# Design review: a nanobody against a DUF4326 domain-containing protein

Target, a DUF4326 domain-containing protein: MNHPLVRNHKEEYDVYIGRPSRWGNPFSLKGMTRKESLACHKKWIDGLIEAPCGTKPPTRAEIRKALKGQRLGCYCRPKPCHGDYLAAIANEKRGLFA

Starting nanobody, numbered sequentially along the chain: QLQLVESGGGLVQPGGSLRLSCAASGFTSDDPVYAWVRQPHGKGLEYIANIMDKHGKIWYSDSVKGRFTISRDNAKNTLYLQMNSLKPEDTAMYYCARLEIYEGGEEREYKGQGTQVTVSS

Computed backbone of the complex, before any changes:
Amino acid sequence: MNHPLVRNHKEEYDVYIGRPSRWGNPFSLKGMTRKESLACHKKWIDGLIEAPCGTKPPTRAEIRKALKGQRLGCYCRPKPCHGDYLAAIANEKRGLFA
Amino acid sequence: QLQLVESGGGLVQPGGSLRLSCAASGFTSDDPVYAWVRQPHGKGLEYIANIMDKHGKIWYSDSVKGRFTISRDNAKNTLYLQMNSLKPEDTAMYYCARLEIYEGGEEREYKGQGTQVTVSS
Repeated sequence: MNHPLVRNHKEEYDVYIGRPSRWGNPFSLKGMTRKESLACHKKWIDGLIEAPCGTKPPTRAEIRKALKGQRLGCYCRPKPCHGDYLAAIANEKRGLFA
Repeated sequence: QLQLVESGGGLVQPGGSLRLSCAASGFTSDDPVYAWVRQPHGKGLEYIANIMDKHGKIWYSDSVKGRFTISRDNAKNTLYLQMNSLKPEDTAMYYCARLEIYEGGEEREYKGQGTQVTVSS
């Protein structure tokens, strides 16, 4: 399901999340499907794999600080977008484990 | 044919200023996102500023906010970074980057060869 704060860059948005930016998905569609790219992005954010060129993922704290409540602009919408995971992290309720 | 060429780097004392330029040629998309990205020797890439052409959105990292200004001259297809109040920790190779989107949705990110900025007494 598409997160409501993730929007096409042609709409009103607050923070651009595509490449080239700190929030971009470094797993390009060159040689992989969109589904594969999004899976790699999630693993990278979670610290499970390294990205090309050694780019370090933003931390969950950095994502929350910068992106909480923000409308995120991308080129992908209405297609599935790495922004869905970023928005989920940024806007998740901080429970007992936060 | 598609090129990004950075220039304007150099050696400068702390507290000084430099203006970096990035000349773009051969690109066809009408809504580019440009970034300045830097890499200190032996360290990872740090995205420091972005500018969206059609929306005018600008983002700065906390490390440069208030000291650096990103801008663009559409007539010259040139991206700029005005760097003021330079510190030794700003020493890095500075790259300009741009995303190009082709028919069929293929995305390609382009990066120049960089320009060195060295801030030292």

All structures and binding effects here are computed rather than measured.

## Round 1: Serine in place of Met52

Should serine replace the binder's Met52, recognition of the target is predicted to improve. Methionine rests against target Tyr13 and Tyr16, while serine still touches Tyr16 and hydrogen-bonds to Tyr13. A small polar group seems to suit these tyrosines, even though binder Asn50 loses its bond to the target's Pro20 backbone. This variant becomes the reference, the best design so far.

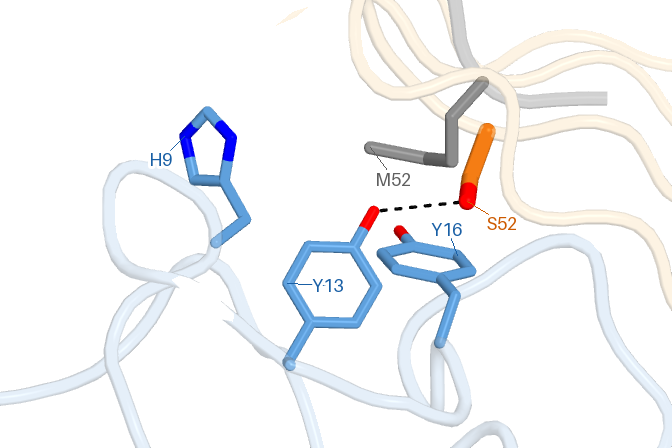
Serine (new, orange) in place of Met52 (old, gray), with target His9, Tyr13 and Tyr16 in blue. Here and below, any dashes link polar atoms that lie close in one sampled model; the text counts only contacts that most of the models share.

## Round 2: Aspartate in place of Leu99

With aspartate in place of binder Leu99, predicted binding moves sharply upward. Leucine lies against target Arg19 and Tyr75, whereas aspartate hydrogen-bonds to Tyr75. Binder Glu106 also gains a salt bridge to target Arg19, and binder Asp53 a hydrogen bond to target His9. The benefit may come from both the acidic group near an arginine and the rearrangement around it. Asp99 joins the reference.

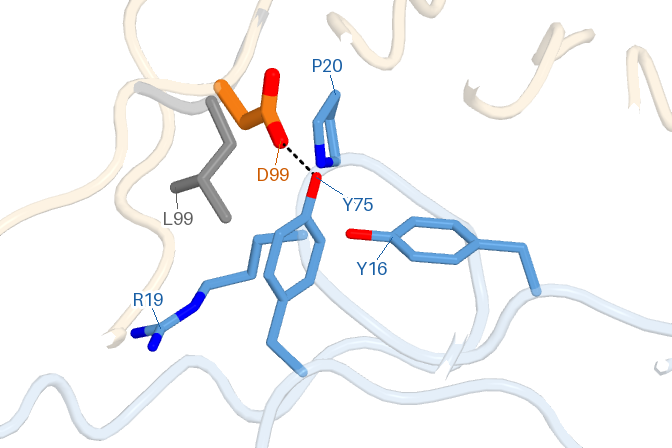
Aspartate in place of Leu99, with target Tyr16, Arg19, Pro20 and Tyr75.

## Round 3: Aspartate in place of Glu109

In this binder, aspartate in place of Glu109 reduces predicted binding. The shorter acid keeps contact with target Pro20 and forms a salt bridge to target Arg19, but binder Glu106 loses its own. Binder Arg108 also comes close to the like charge of target Lys30. The exchange appears unfavorable, and Glu109 stays.

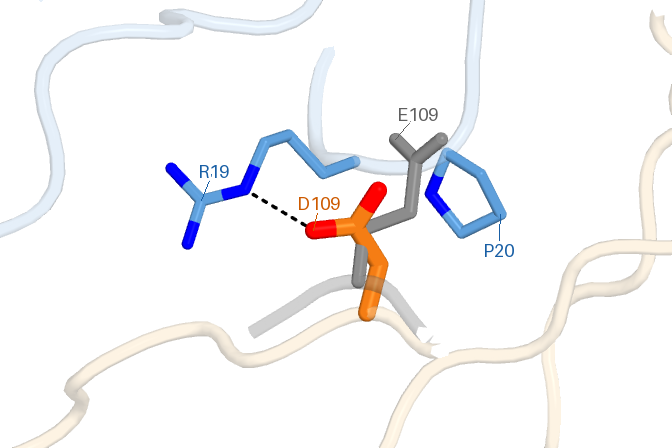
Aspartate in place of Glu109, with target Arg19 and Pro20.

## Round 4: Tryptophan in place of His55

The binder with tryptophan in place of His55 looks like a wash in the predictions. Both residues hydrogen-bond to the target backbone at His9 and Glu11 and touch Tyr13. The larger ring trades packing at target Lys10 for Glu11 and Glu12, while binder Asp53 loses its bonds to target His9 and Tyr13. Gains and losses plausibly cancel, and the reference is unchanged.

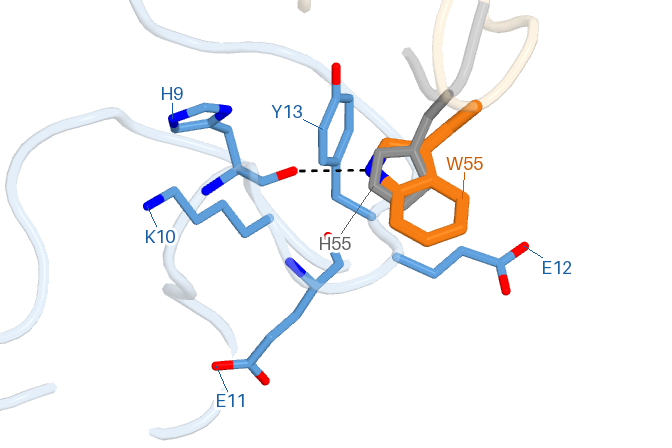
Tryptophan in place of His55, with target His9 through Tyr13.

## Round 5: Arginine in place of Gly105

For arginine in place of binder Gly105, computed affinity is essentially flat. Glycine only grazes target Tyr75. Arginine bonds to target Arg34 through its backbone, so its long side chain seems to add little, and binder Asp53 again loses its hydrogen bonds. The mutation is not kept.

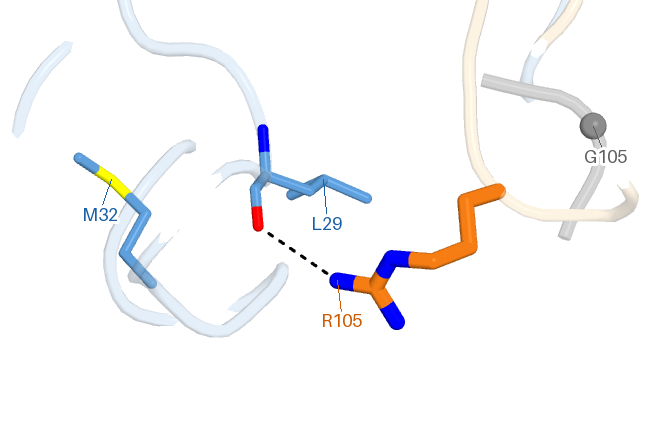
Arginine in place of Gly105, with target Leu29 and Met32.

## Round 6: Tryptophan in place of His55, valine in place of Gly105

Should the binder take both tryptophan in place of His55 and valine in place of Gly105, recognition is expected to improve. Trp55 keeps histidine's bonds to the target backbone and covers target Lys10 through Tyr13. Val105 bonds through its backbone to target Arg34, as arginine does, and adds a hydrophobic contact with target Leu29.

Since tryptophan alone is neutral, valine appears to make the difference, probably through Leu29. Whether it helps without Trp55 is untested. Both mutations enter the reference.

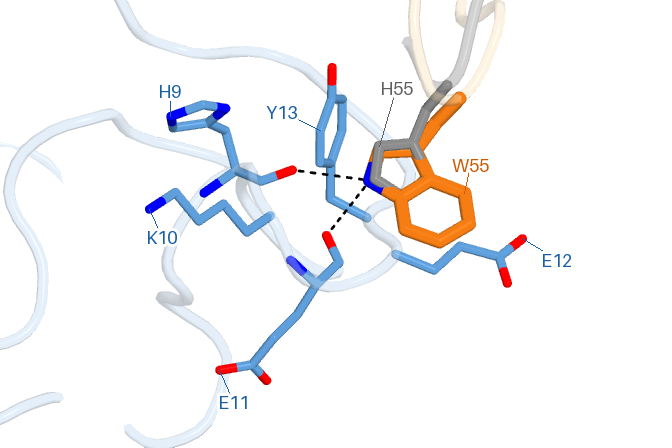
Tryptophan in place of His55, with target His9, Lys10, Glu11, Glu12 and Tyr13.

## Round 7: Arginine in place of Trp55, leucine in place of Ile101

With arginine in place of binder Trp55 and leucine in place of Ile101, predicted binding moves downward. Arginine forms a salt bridge with target Glu12 but gives up the ring's packing and its bonds to the target backbone. Leucine meets target Tyr75 as isoleucine does. Position 55 is the likelier cause, though neither mutation is tested alone. Neither is kept.

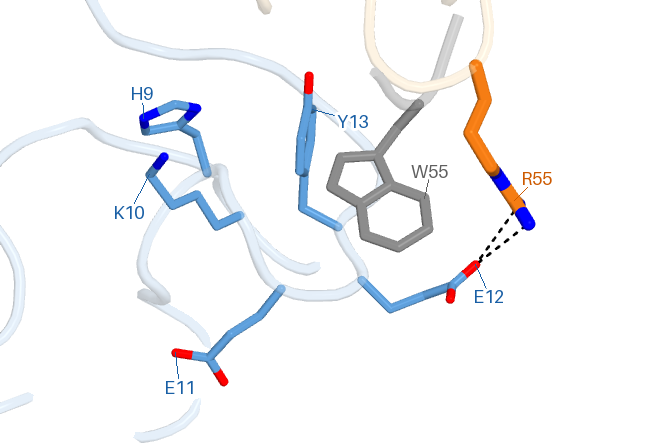
Arginine in place of Trp55, with target His9 through Tyr13.

## Round 8: Tyrosine in place of Trp59

In this binder, tyrosine in place of Trp59 does not appreciably alter predicted binding. Either ring lies against target Arg22 and Trp23, which suggests that the smaller aromatic surface is enough. The reference retains Trp59.

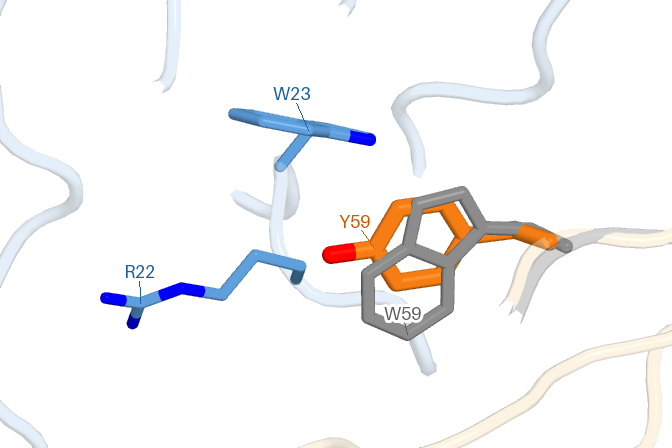
Tyrosine in place of Trp59, with target Arg22 and Trp23.

## Round 9: Methionine in place of Ser52

The binder with methionine back in place of Ser52 looks like a step backward in modelled binding. Methionine touches target Tyr16 but forfeits the hydrogen bond to Tyr13, and binder Asp31 loses its bond to target His9. New bonds from binder Asn50 and Lys57 to the target backbone apparently fail to compensate. This agrees with round 1, and Ser52 stays.

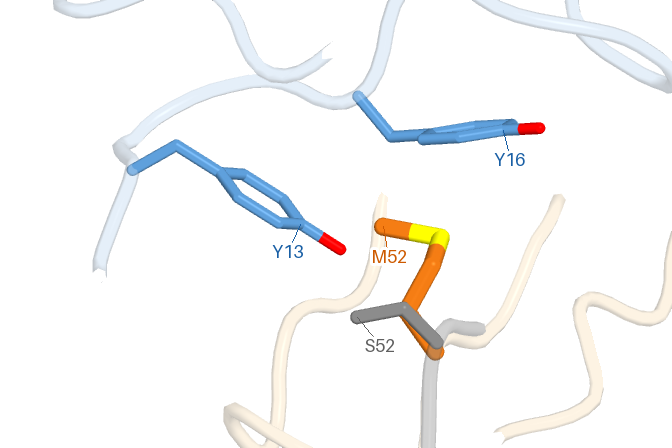
Methionine in place of Ser52, with target Tyr13 and Tyr16.

## Round 10: Leucine in place of Ser52

For leucine in place of binder Ser52, computed affinity is far down. Leucine contacts target Tyr13 and Tyr16 but has no hydroxyl to offer. Binder Trp55 also loses its contact with target Lys10 and its bond to the Glu11 backbone. Branched leucine may be harder to accommodate than flexible methionine, and so disturb its neighbors more. The reference stands.

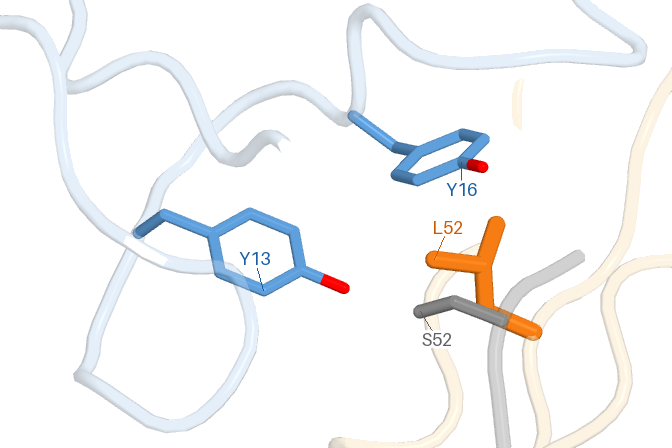
Leucine in place of Ser52, with target Tyr13 and Tyr16.

## Round 11: Glycine in place of Arg108

Should glycine replace binder Arg108, recognition is predicted to deteriorate. Arginine lies along target Lys30, whereas glycine only brushes target Arg19. Binder Val105 and Glu106 also lose contacts around target Ser28 and Leu29, so glycine may leave the binder loop too loose to stay seated. Arg108 is retained.

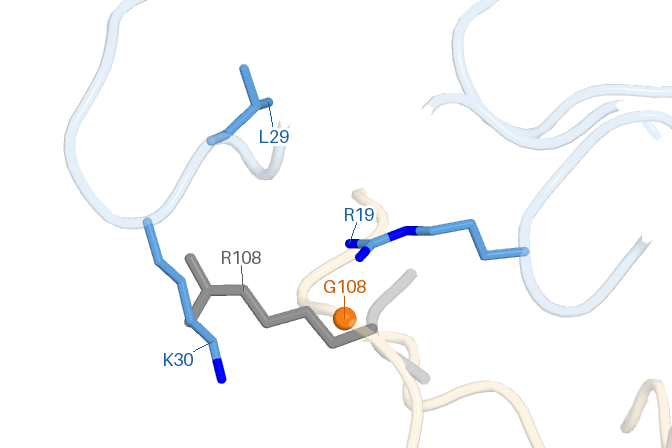
Glycine in place of Arg108, with target Arg19, Leu29 and Lys30.

## Round 12: Tryptophan in place of Ala35

With tryptophan in place of binder Ala35, predicted binding moves steeply downward. Alanine's methyl group sits against target Pro20. The variant cannot be placed reliably on the target, so its contacts are unknown, and a lack of room for the ring is only an inference. Ala35 stays.

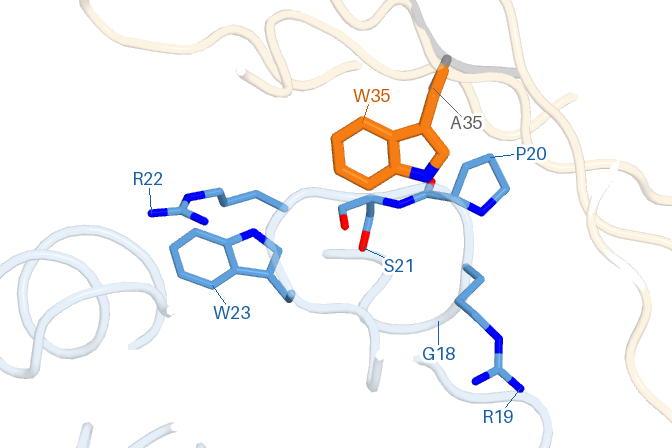
Tryptophan in place of Ala35, overlaid on the reference pose, with target Gly18 through Trp23.

## Round 13: Isoleucine in place of Trp55

In this binder, isoleucine in place of Trp55 reduces expected binding. It keeps only the contact with target Tyr13. Histidine and tryptophan both have a ring NH that can bond to the target backbone, and hydrophobic bulk alone seems a poor substitute. The reference keeps Trp55.

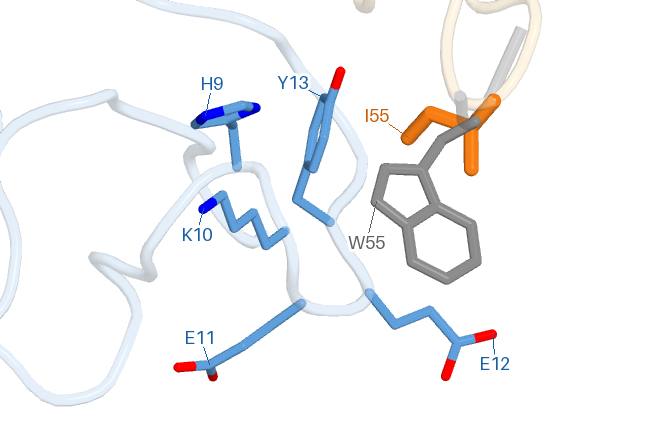
Isoleucine in place of Trp55, with target His9 through Tyr13.

## Round 14: Leucine in place of Glu106

The binder with leucine in place of Glu106 looks like a large step backward in the predictions. Glutamate forms a salt bridge with target Arg19, touches Ser28 and Leu29, and bonds to the Leu29 backbone. Leucine retains only the packing against Leu29, which binder Val105 now loses. As in round 3, the Glu106 salt bridge appears valuable. The mutation is dropped.

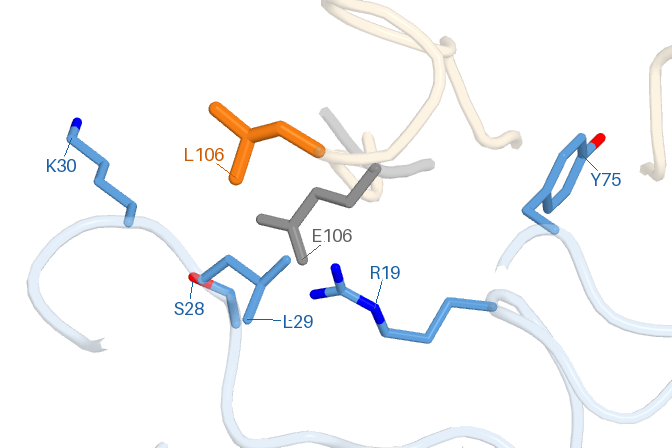
Leucine in place of Glu106, with target Arg19, Ser28, Leu29, Lys30 and Tyr75.

## Round 15: Arginine in place of Trp55, phenylalanine in place of Ile101

For arginine in place of binder Trp55 together with phenylalanine in place of Ile101, computed affinity is down. Arginine scarcely reaches target Glu12 and Tyr13, while phenylalanine preserves the contact with target Tyr75. Losing tryptophan's contacts is again the likelier explanation, but the effects are not separated. The reference is unchanged.

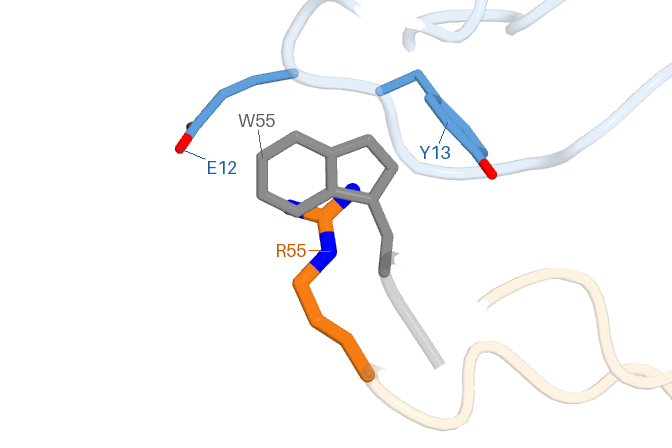
Arginine in place of Trp55, with the reference binder overlaid on the new pose beside target Glu12 and Tyr13.

## Round 16: Leucine in place of Asn50

Should leucine replace binder Asn50, recognition is predicted to deteriorate severely. Asparagine only skims target Pro20, Ser21 and Arg22, and the variant yields no trustworthy model of the complex. The contacts do not explain so large a loss. Asn50 stays.

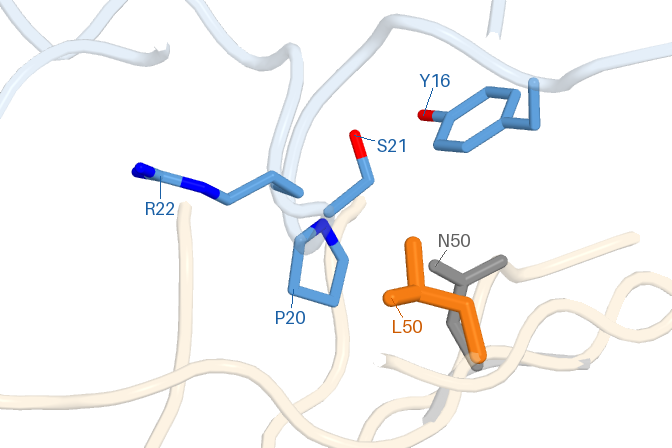
Leucine in place of Asn50, overlaid on the reference pose, with target Tyr16, Pro20, Ser21 and Arg22.

## The best design

The round 6 variant ranks highest, with a confidently modelled interface and far better predicted binding than the start. It carries Ser52, Trp55, Asp99 and Val105.

Final sequence: QLQLVESGGGLVQPGGSLRLSCAASGFTSDDPVYAWVRQPHGKGLEYIANISDKWGKIWYSDSVKGRFTISRDNAKNTLYLQMNSLKPEDTAMYYCARDEIYEGVEEREYKGQGTQVTVSS

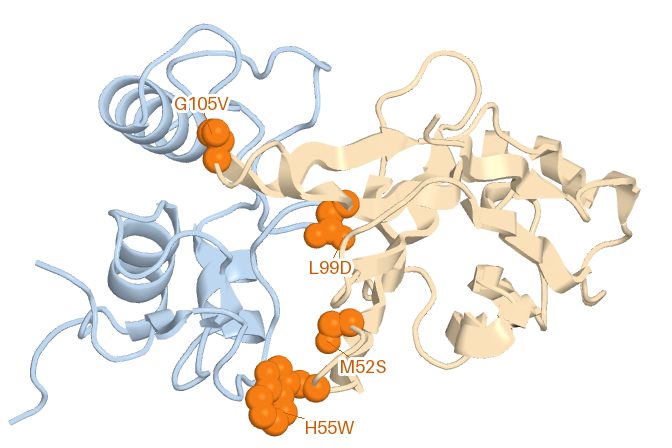
The final complex, with the target pale blue, the binder pale orange and side chains that differ from the start as orange spheres.

## What this target wants

Along target His9 to Tyr16, the predictions favor a small hydrogen-bonding residue at binder position 52 and a ring with an NH donor at 55. Methionine or leucine at 52 and isoleucine at 55 fare worse, as do both pairs containing Arg55.

Around target Arg19 and Leu29, they favor the binder's acidic Glu106 and compact, hydrophobic Val105, supported by Arg108 and Glu109. Binder Asp99 is strongly preferred to leucine, although it has no direct contact in the final model and may act indirectly. Leucine at 106, glycine at 108 and aspartate at 109 are best avoided.

Target Pro20 is surrounded by binder Val33, Ala35, Tyr47, Ala97 and Glu109, and binder position 59 accepts tryptophan or tyrosine against target Arg22 and Trp23. In this region the predictions favor keeping the binder's small Ala35 and polar Asn50, and weigh heavily against tryptophan at 35 or leucine at 50.